The starting design is a nanobody of 126 residues that sits against the strands of a PepSY domain-containing protein, reaching a neighbouring helix and loops. Nothing here has been measured: the structures and all effects on binding come from a model.

Target sequence: MASVSSKEDIERESKRVIGALYGNVTDFKVNETFQIPEKGPRQAWDVQVRFMLNGLKYTVDLEIQEKDGQVTNARLLDTMTPL

Starting design: EVQLVESGGGLVQPGGSLRLSCAASGRLSDYNVMAWYRQAPGKGRELVAGINSKGRTYYADSVKGRFTISRDNAKNTLYLQMNSLRPEDTAVYYCVAIKFLGLRGTVTGNGLYEYWGQGTLVTVSS

Predicted complex (target, then binder):
């Protein structure tokens, strides 16, 4: 897995992972990204994404390792949020 | 794995009401979303209403104000109260449970499971 260090890398890897975990989604968007740790050398990304699946909107947090793009956590934050 | 059994469908005149029930073999609190979908003859399935584990609801524009989704976790039952029924509401109604798996560590396998009932027919006709 290639490193994940740019906005484009984050979008690509997040979308790939969401597709692998949850299937063919639509209206995919990266809402916010944060580095981990908040201060100091970056090791991972905390990435909030939104997407549609079967008519429902989901908001998911991903933790993505910078060095190899590995997802170490995926957590549902909300569903049925306004579009 | 959960089994879902819908009931309460039938023939009703326009303007009438029906209450659909969906009995689940497992705890409803184990699912992130419970929803009703419907499929009219010759059309695809469409989402009608949903409710998430926090109680937030969604309604399709075509049913908003007329239909109410609710659940009773003690009885493991999902409900759809349908008021002011129209001929356009004629369809097979499906109860759906969606389990969203959070993951830690390396990603392996599917992160979402959908479980569908067999459906109950609602006919709205004079």

Numbering runs sequentially along each chain, without an antibody scheme. The binder's CDR3 lays Phe100, Leu103, Val107 and Leu112 over a patch around target Leu21 and Tyr22, and its backbone hydrogen-bonds to target Leu21, Thr72 and Ala74. CDR1 and CDR2 gather around target Thr79 and Met80, while framework Tyr37 and Leu47 meet target Asn54 to Leu56. Each variant is built on, and compared with, the best design so far, called the incumbent.

## Variant 1

Binder Arg56 forms a salt bridge with target Asp78 and rests on Met80; binder Leu112 lies against target Tyr22. What is the effect of p.Arg56Trp + p.Leu112Ala on predicted affinity?

Prediction: Affinity decreases, and the starting design stays. The model cannot place this variant reliably. Losing a charge pair or shrinking a hydrophobic contact could each be responsible.

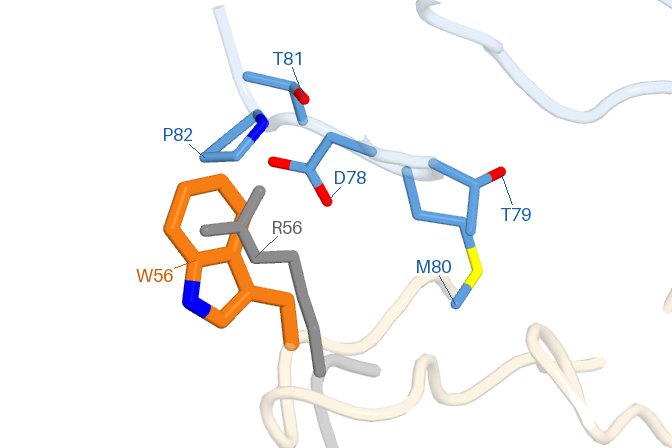
The p.Arg56Trp replacement, with the old side chain gray, the new one orange and target Asp78 to Pro82 blue. Dashes in these pictures mark polar contacts in a single prediction; a bond that most other predictions lack is treated as absent in the text.

## Variant 2

Asn32 in CDR1 leans on target Leu76. Does p.Asn32Asp compromise recognition of the target?

Prediction: No, recognition is essentially unaffected, and the replacement is not kept. The similarly sized aspartate still meets target Leu76. Elsewhere, binder Leu103 gains contact with target Thr72 and Asn73, while CDR3 loses hydrogen bonds to target Gln70, Thr72 and Ala74. These shifts may offset one another.

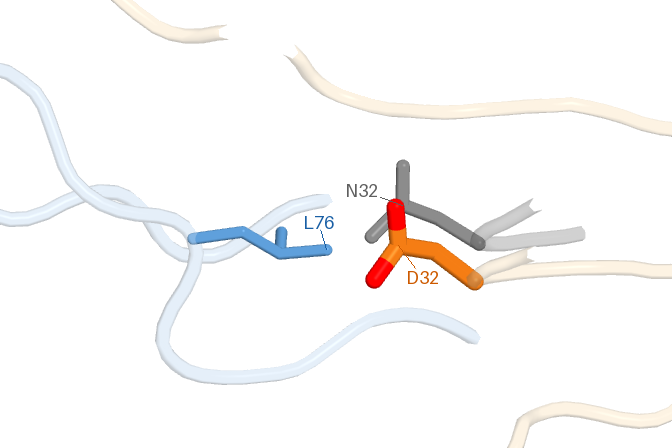
The p.Asn32Asp replacement beside target Leu76.

## Variant 3

Leu112 in CDR3 sits against target Tyr22. What binding outcome is expected for p.Leu112Lys?

Prediction: Likely impaired relative to the incumbent, which remains. No trustworthy arrangement of the complex emerges. Leucine probably suits the aromatic surface better than lysine, whose charged tip is costly to remove from water.

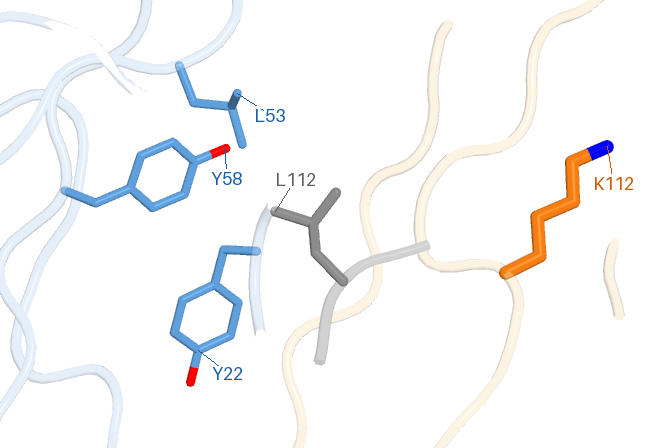
The p.Leu112Lys variant laid onto the earlier pose, near target Tyr22, Leu53 and Tyr58.

## Variant 4

The binder's own Tyr58, in CDR2, touches target Met80. True or false: p.Tyr58Ala changes modelled binding very little?

Prediction: False; binding improves, and Ala58 is carried forward. Alanine still reaches target Met80. A methyl group apparently suffices, and removing the ring may let this target loop settle more comfortably against the binder.

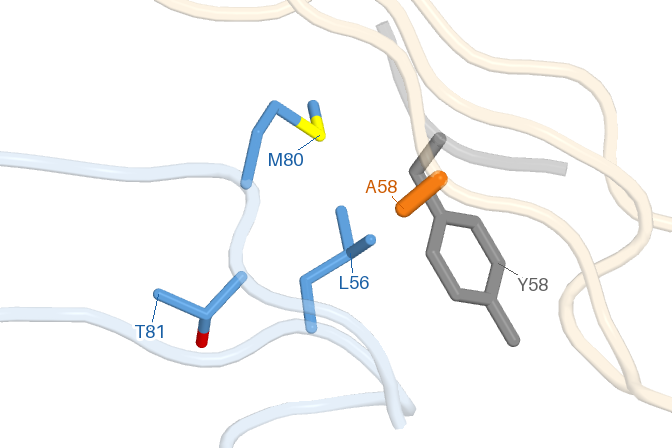
The p.Tyr58Ala replacement with target Leu56, Met80 and Thr81.

## Variant 5

Asn52 in CDR2 hydrogen-bonds to target Thr79 and contacts Met80. How does p.Asn52His affect predicted affinity?

Prediction: Affinity decreases, so Asn52 stays. Histidine keeps the contact with target Met80 but loses the hydrogen bond, while binder Leu112 gains contact with target Tyr58. The larger ring probably cannot reproduce the amide's bonding geometry.

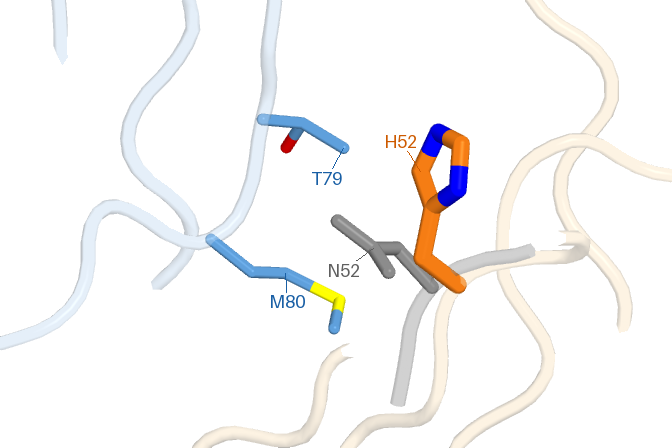
The p.Asn52His replacement facing target Thr79 and Met80.

## Variant 6

Phe100 in CDR3 nestles among target Tyr22, Tyr58 and Leu76. Does p.Phe100Tyr compromise recognition?

Prediction: Yes, recognition is severely compromised, and Phe100 is retained. The variant has no dependable pose. Tyrosine adds only a hydroxyl, which suggests that this hydrophobic site lacks either room or a hydrogen-bond partner for it.

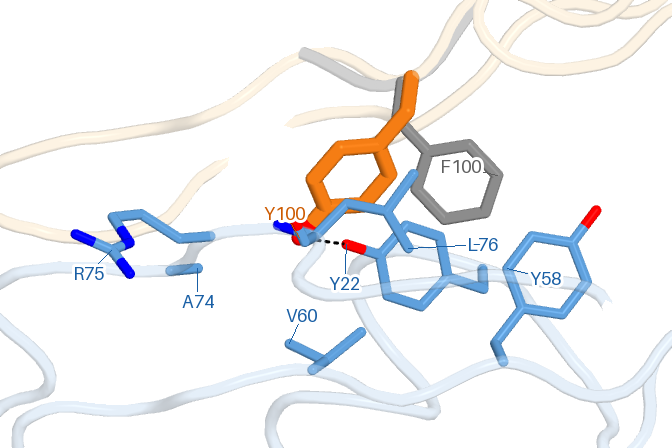
The p.Phe100Tyr replacement among target Tyr22, Tyr58, Val60 and Leu76.

## Variant 7

Ile98 in CDR3 only grazes target Tyr58. What outcome should we expect from p.Ile98Val?

Prediction: Binding is likely impaired, and the incumbent stands. Valine, one carbon smaller, makes no consistent contact with the target. So faint a lost contact hardly explains the result; isoleucine may also support the loop's shape.

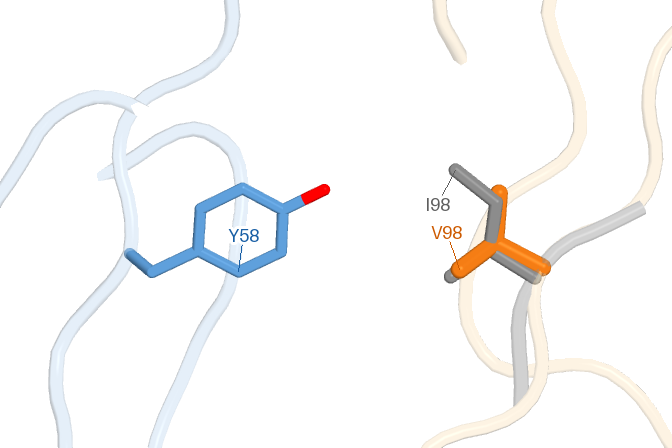
The p.Ile98Val replacement near target Tyr58.

## Variant 8

Val33 in CDR1 fits against target Thr79 and Met80. True or false: p.Val33Phe makes little difference to computed binding?

Prediction: False; binding deteriorates sharply, and Val33 stays. The model finds no convincing placement. A phenyl ring is probably too bulky for the space that valine fills.

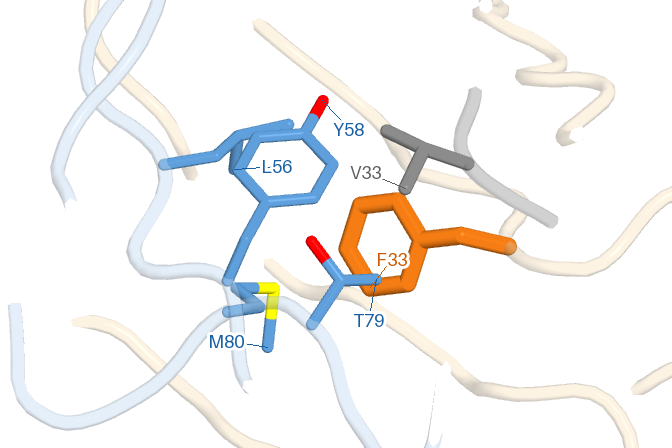
The p.Val33Phe replacement with target Leu56, Tyr58, Thr79 and Met80.

## Variant 9

In CDR3, Gly102 brushes target Ala74 and Leu112 rests on target Tyr22. What does p.Gly102Asp + p.Leu112Lys do to predicted affinity?

Prediction: Affinity decreases greatly, and neither replacement is kept. The pose is too uncertain to show new contacts. Lys112 is already unfavorable alone and so is a plausible contributor, but this pair cannot tell us how Asp102 behaves without it.

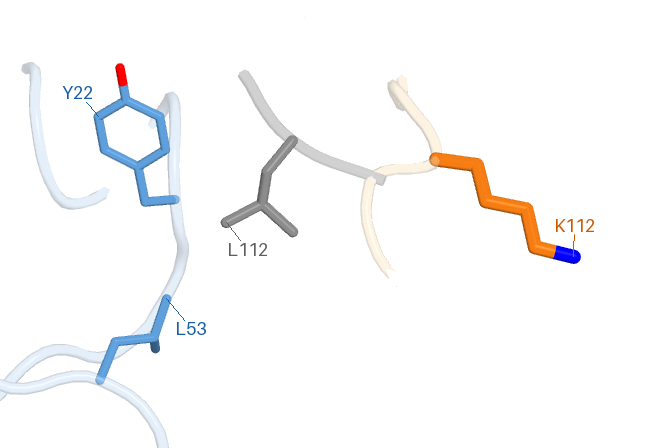
The p.Leu112Lys replacement, with the variant laid onto the earlier pose, near target Tyr22 and Leu53.

## Variant 10

Binder Asn52 bonds to target Thr79 and touches Met80, while Gly109 in CDR3 skims Ala20 and Leu21 on the target's helix. Does p.Asn52Leu + p.Gly109Tyr compromise recognition?

Prediction: Yes, recognition is heavily compromised, and the incumbent holds. The binder's position is unresolved. Leucine cannot make a side-chain hydrogen bond, and tyrosine may crowd the helix or restrict the loop; their effects cannot be separated.

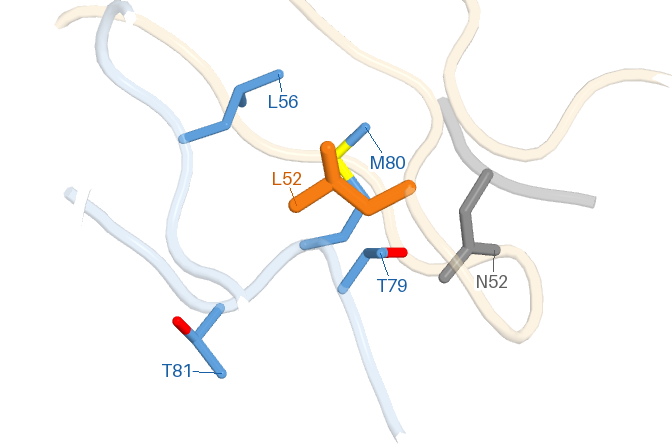
The p.Asn52Leu replacement, with the variant laid onto the earlier pose, beside target Leu56, Thr79, Met80 and Thr81.

## Variant 11

Val107 in CDR3 contacts target Leu21 and Val71. What is the expected binding outcome of p.Val107Ile?

Prediction: Likely comparable to the incumbent, so valine stays. Isoleucine touches the same target residues. The site seems to accept a slightly larger branched hydrophobe without rewarding it.

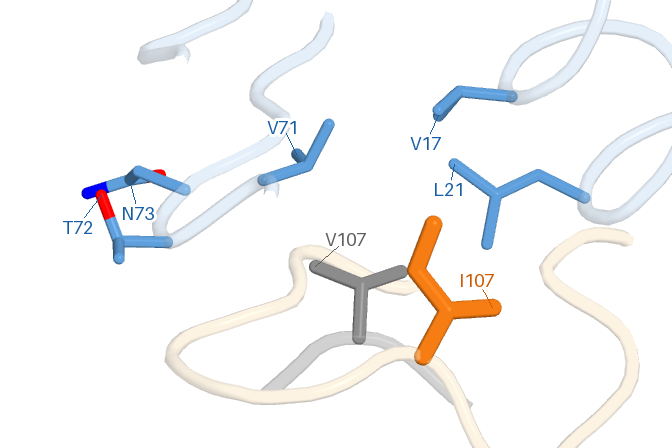
The p.Val107Ile replacement near target Val17, Leu21 and Val71.

## Variant 12

In CDR3, Leu101 lightly touches target Tyr22 and Ala74, and Gly102 just reaches that same alanine. True or false: p.Leu101Thr + p.Gly102Asp changes modelled binding very little?

Prediction: False; binding improves, and both replacements join Ala58 in the incumbent. Thr101 only grazes target Ala74, but Asp102 lies against target Arg75 and hydrogen-bonds to the backbone of Leu76. Binder Val107 also gains contact with target Thr72 and Asn73. An acid beside arginine, anchored to the strand, is a plausible explanation, although threonine may contribute too.

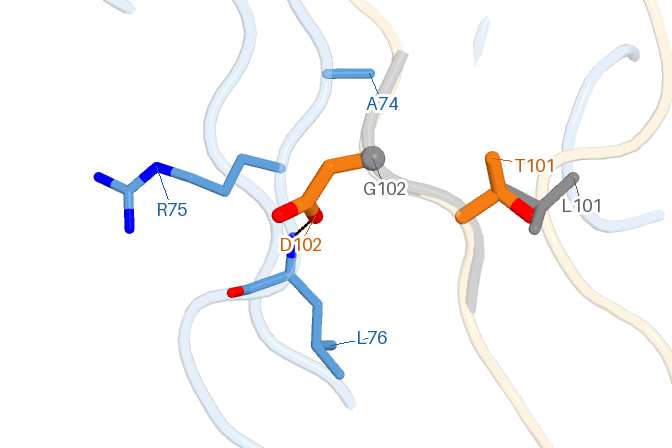
The p.Leu101Thr + p.Gly102Asp replacements along target Ala74, Arg75 and Leu76.

## Variant 13

In this new incumbent, binder Leu112 still meets target Tyr22. How does p.Leu112Lys affect predicted affinity now?

Prediction: Affinity decreases greatly, and leucine stays. Lysine finds no lasting target contact, and binder Gly111 loses its backbone bond to target Leu21. Binder Tyr113 now contacts and hydrogen-bonds to target Tyr22, and binder Thr106 bonds to target Gln70. These gains apparently cannot replace a hydrophobic anchor on the helix.

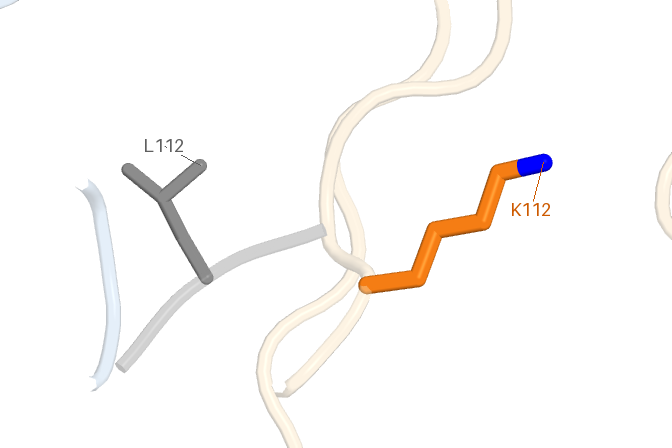
The p.Leu112Lys replacement, with the old binder laid onto the new pose and no target residue close enough to draw.

## Variant 14

Gly50 in CDR2 makes only glancing contact with target Met80. Does p.Gly50Asn compromise recognition?

Prediction: Yes, recognition is severely compromised, and glycine remains. The model settles on no clear complex. Glycine's value may lie in the space it leaves for the target's methionine, which asparagine would invade.

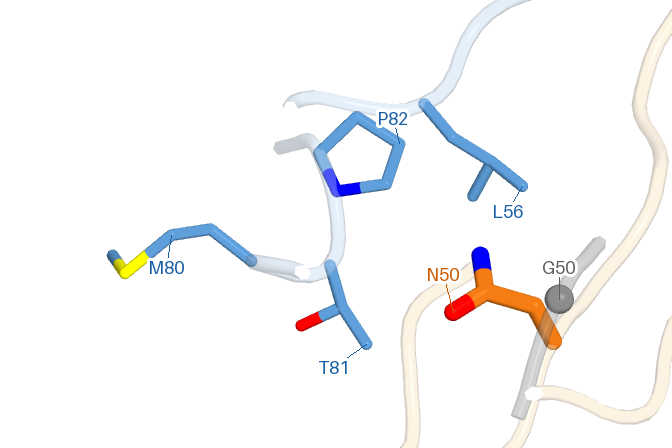
The p.Gly50Asn replacement with target Leu56, Met80, Thr81 and Pro82.

## Variant 15

Binder Arg56 currently rests on target Met80. Binder Leu103 contacts target Leu21 and pairs backbone to backbone with Ala74. What outcome is expected for p.Arg56Val + p.Leu103Ile?

Prediction: Binding is likely comparable, and the incumbent is unchanged. Val56 scarcely reaches target Met80, Ile103 preserves leucine's interactions, and binder Val107 loses contact with target Thr72 and Asn73. This suggests that Arg56 is dispensable here and that either hydrophobic isomer can serve at binder position 103.

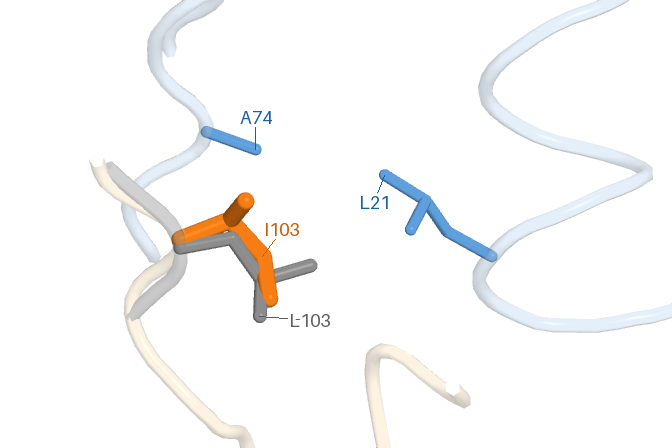
The p.Leu103Ile replacement beside target Leu21 and Ala74.

## Variant 16

Binder Asn32 touches target Leu76, and the backbone of binder Gly111 bonds to that of target Leu21. True or false: p.Asn32Val + p.Gly111Ile leaves computed binding nearly unchanged?

Prediction: False; binding deteriorates greatly, and both are discarded. Val32 still meets target Leu76. Ile111 presses on target Leu21 and Tyr22, but the backbone bond disappears. Binder Phe100 trades target Tyr58 for Arg75, and binder Leu103 and Val107 lose target Leu21 and Thr72 respectively, although CDR3 gains hydrogen bonds to target Gln70 and Val71. A branched residue replacing glycine may distort the loop, but Val32 could share the blame.

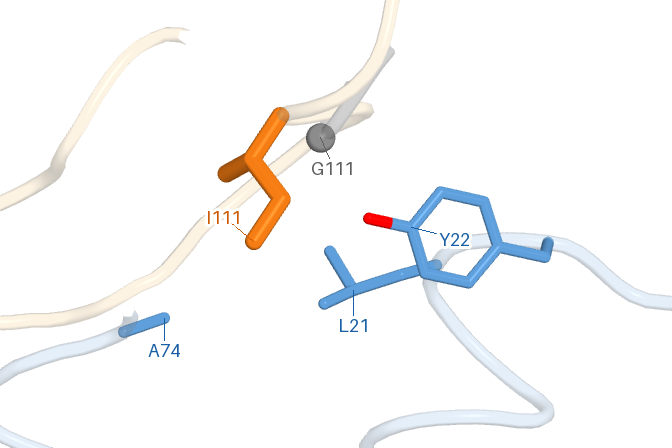
The p.Gly111Ile replacement with target Leu21, Tyr22 and Ala74.

## Variant 17

Binder Asp102 contacts target Arg75 and bonds to the backbone of Leu76. What is the effect of p.Asp102Phe on predicted affinity?

Prediction: Affinity decreases, so aspartate stays. Phenylalanine lies against target Asn73 and Arg75 but loses the hydrogen bond. This stretch of strand seems to prefer a polar, negatively charged partner to extra nonpolar surface.

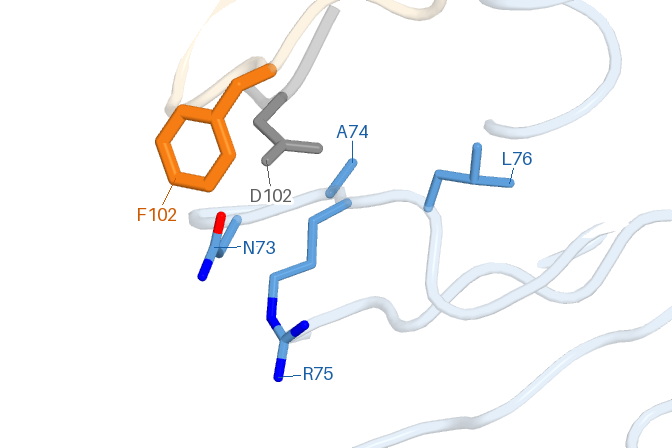
The p.Asp102Phe replacement along target Asn73 to Leu76.

## Variant 18

Binder Asn52 bonds to both backbone and side chain of target Thr79 and touches Met80; binder Asp102 engages target Arg75 and Leu76. Does p.Asn52Lys + p.Asp102Thr compromise recognition?

Prediction: Yes, recognition is badly compromised, and the incumbent remains. No reliable contacts can be read. Lysine is probably too long to mimic the amide, and threonine removes the negative charge near target Arg75; either or both may matter.

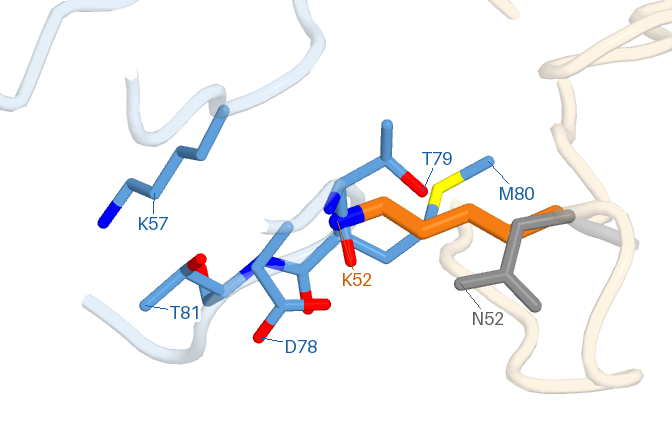
The p.Asn52Lys replacement, with the variant laid onto the earlier pose, near target Lys57 and Asp78 to Thr81.

## Variant 19

Binder Asn32 still leans on target Leu76. What binding outcome is expected for p.Asn32Asp in the present incumbent?

Prediction: Likely improved, and Asp32 is kept. It touches target Leu76 just as asparagine does, so the contacts do not explain the gain. Since the same replacement is neutral in the starting design, its value appears to depend on the other changes.

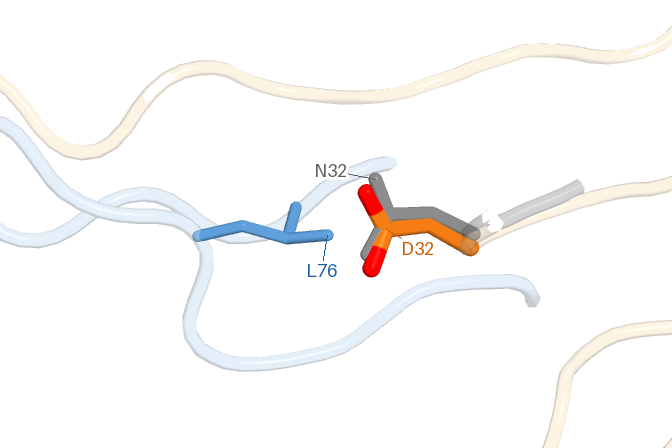
The p.Asn32Asp replacement next to target Leu76.

## What the target asks of a binder

The best design carries p.Asn32Asp + p.Tyr58Ala + p.Leu101Thr + p.Gly102Asp. It is predicted to bind far better than the start, with moderate confidence in the modelled interface.

Final design: EVQLVESGGGLVQPGGSLRLSCAASGRLSDYDVMAWYRQAPGKGRELVAGINSKGRTAYADSVKGRFTISRDNAKNTLYLQMNSLRPEDTAVYYCVAIKFTDLRGTVTGNGLYEYWGQGTLVTVSS

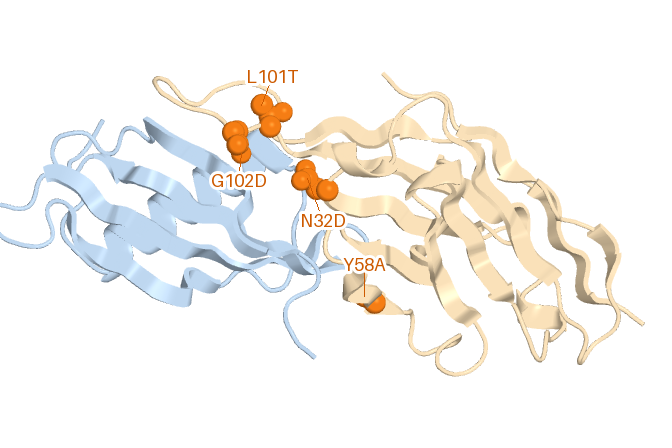
The final complex, with the target pale blue, the binder pale orange and the side chains that differ from the start as orange spheres.

Around target Leu21, Tyr22, Tyr58 and Leu76, the predictions favor a hydrophobic CDR3: phenylalanine at 100, leucine at 112, leucine or isoleucine at 103, valine or isoleucine at 107, and isoleucine over valine at 98. They also favor preserving the backbone bond from binder Gly111 to the helix.

Around target Thr79 and Met80, they favor compact binder residues, namely Val33, Gly50 and Ala58, with Asn52 supplying hydrogen bonds. Binder Arg56 pairs with target Asp78 in the final model but appears replaceable. Binder Tyr37, Leu47 and Glu114 hold target Asn54 to Leu56 and remain untested.

Near target Arg75 and Leu76, they favor aspartate at binder positions 32 and 102, with caution: Asp32 helps only in the later setting, while Asp102 arrives together with Thr101 and is not among the final model's main contacts.

The changes they disfavor in the binder are added bulk at 33 or 50, a hydroxyl on Phe100, lysine at 112, and loss of the amide at 52.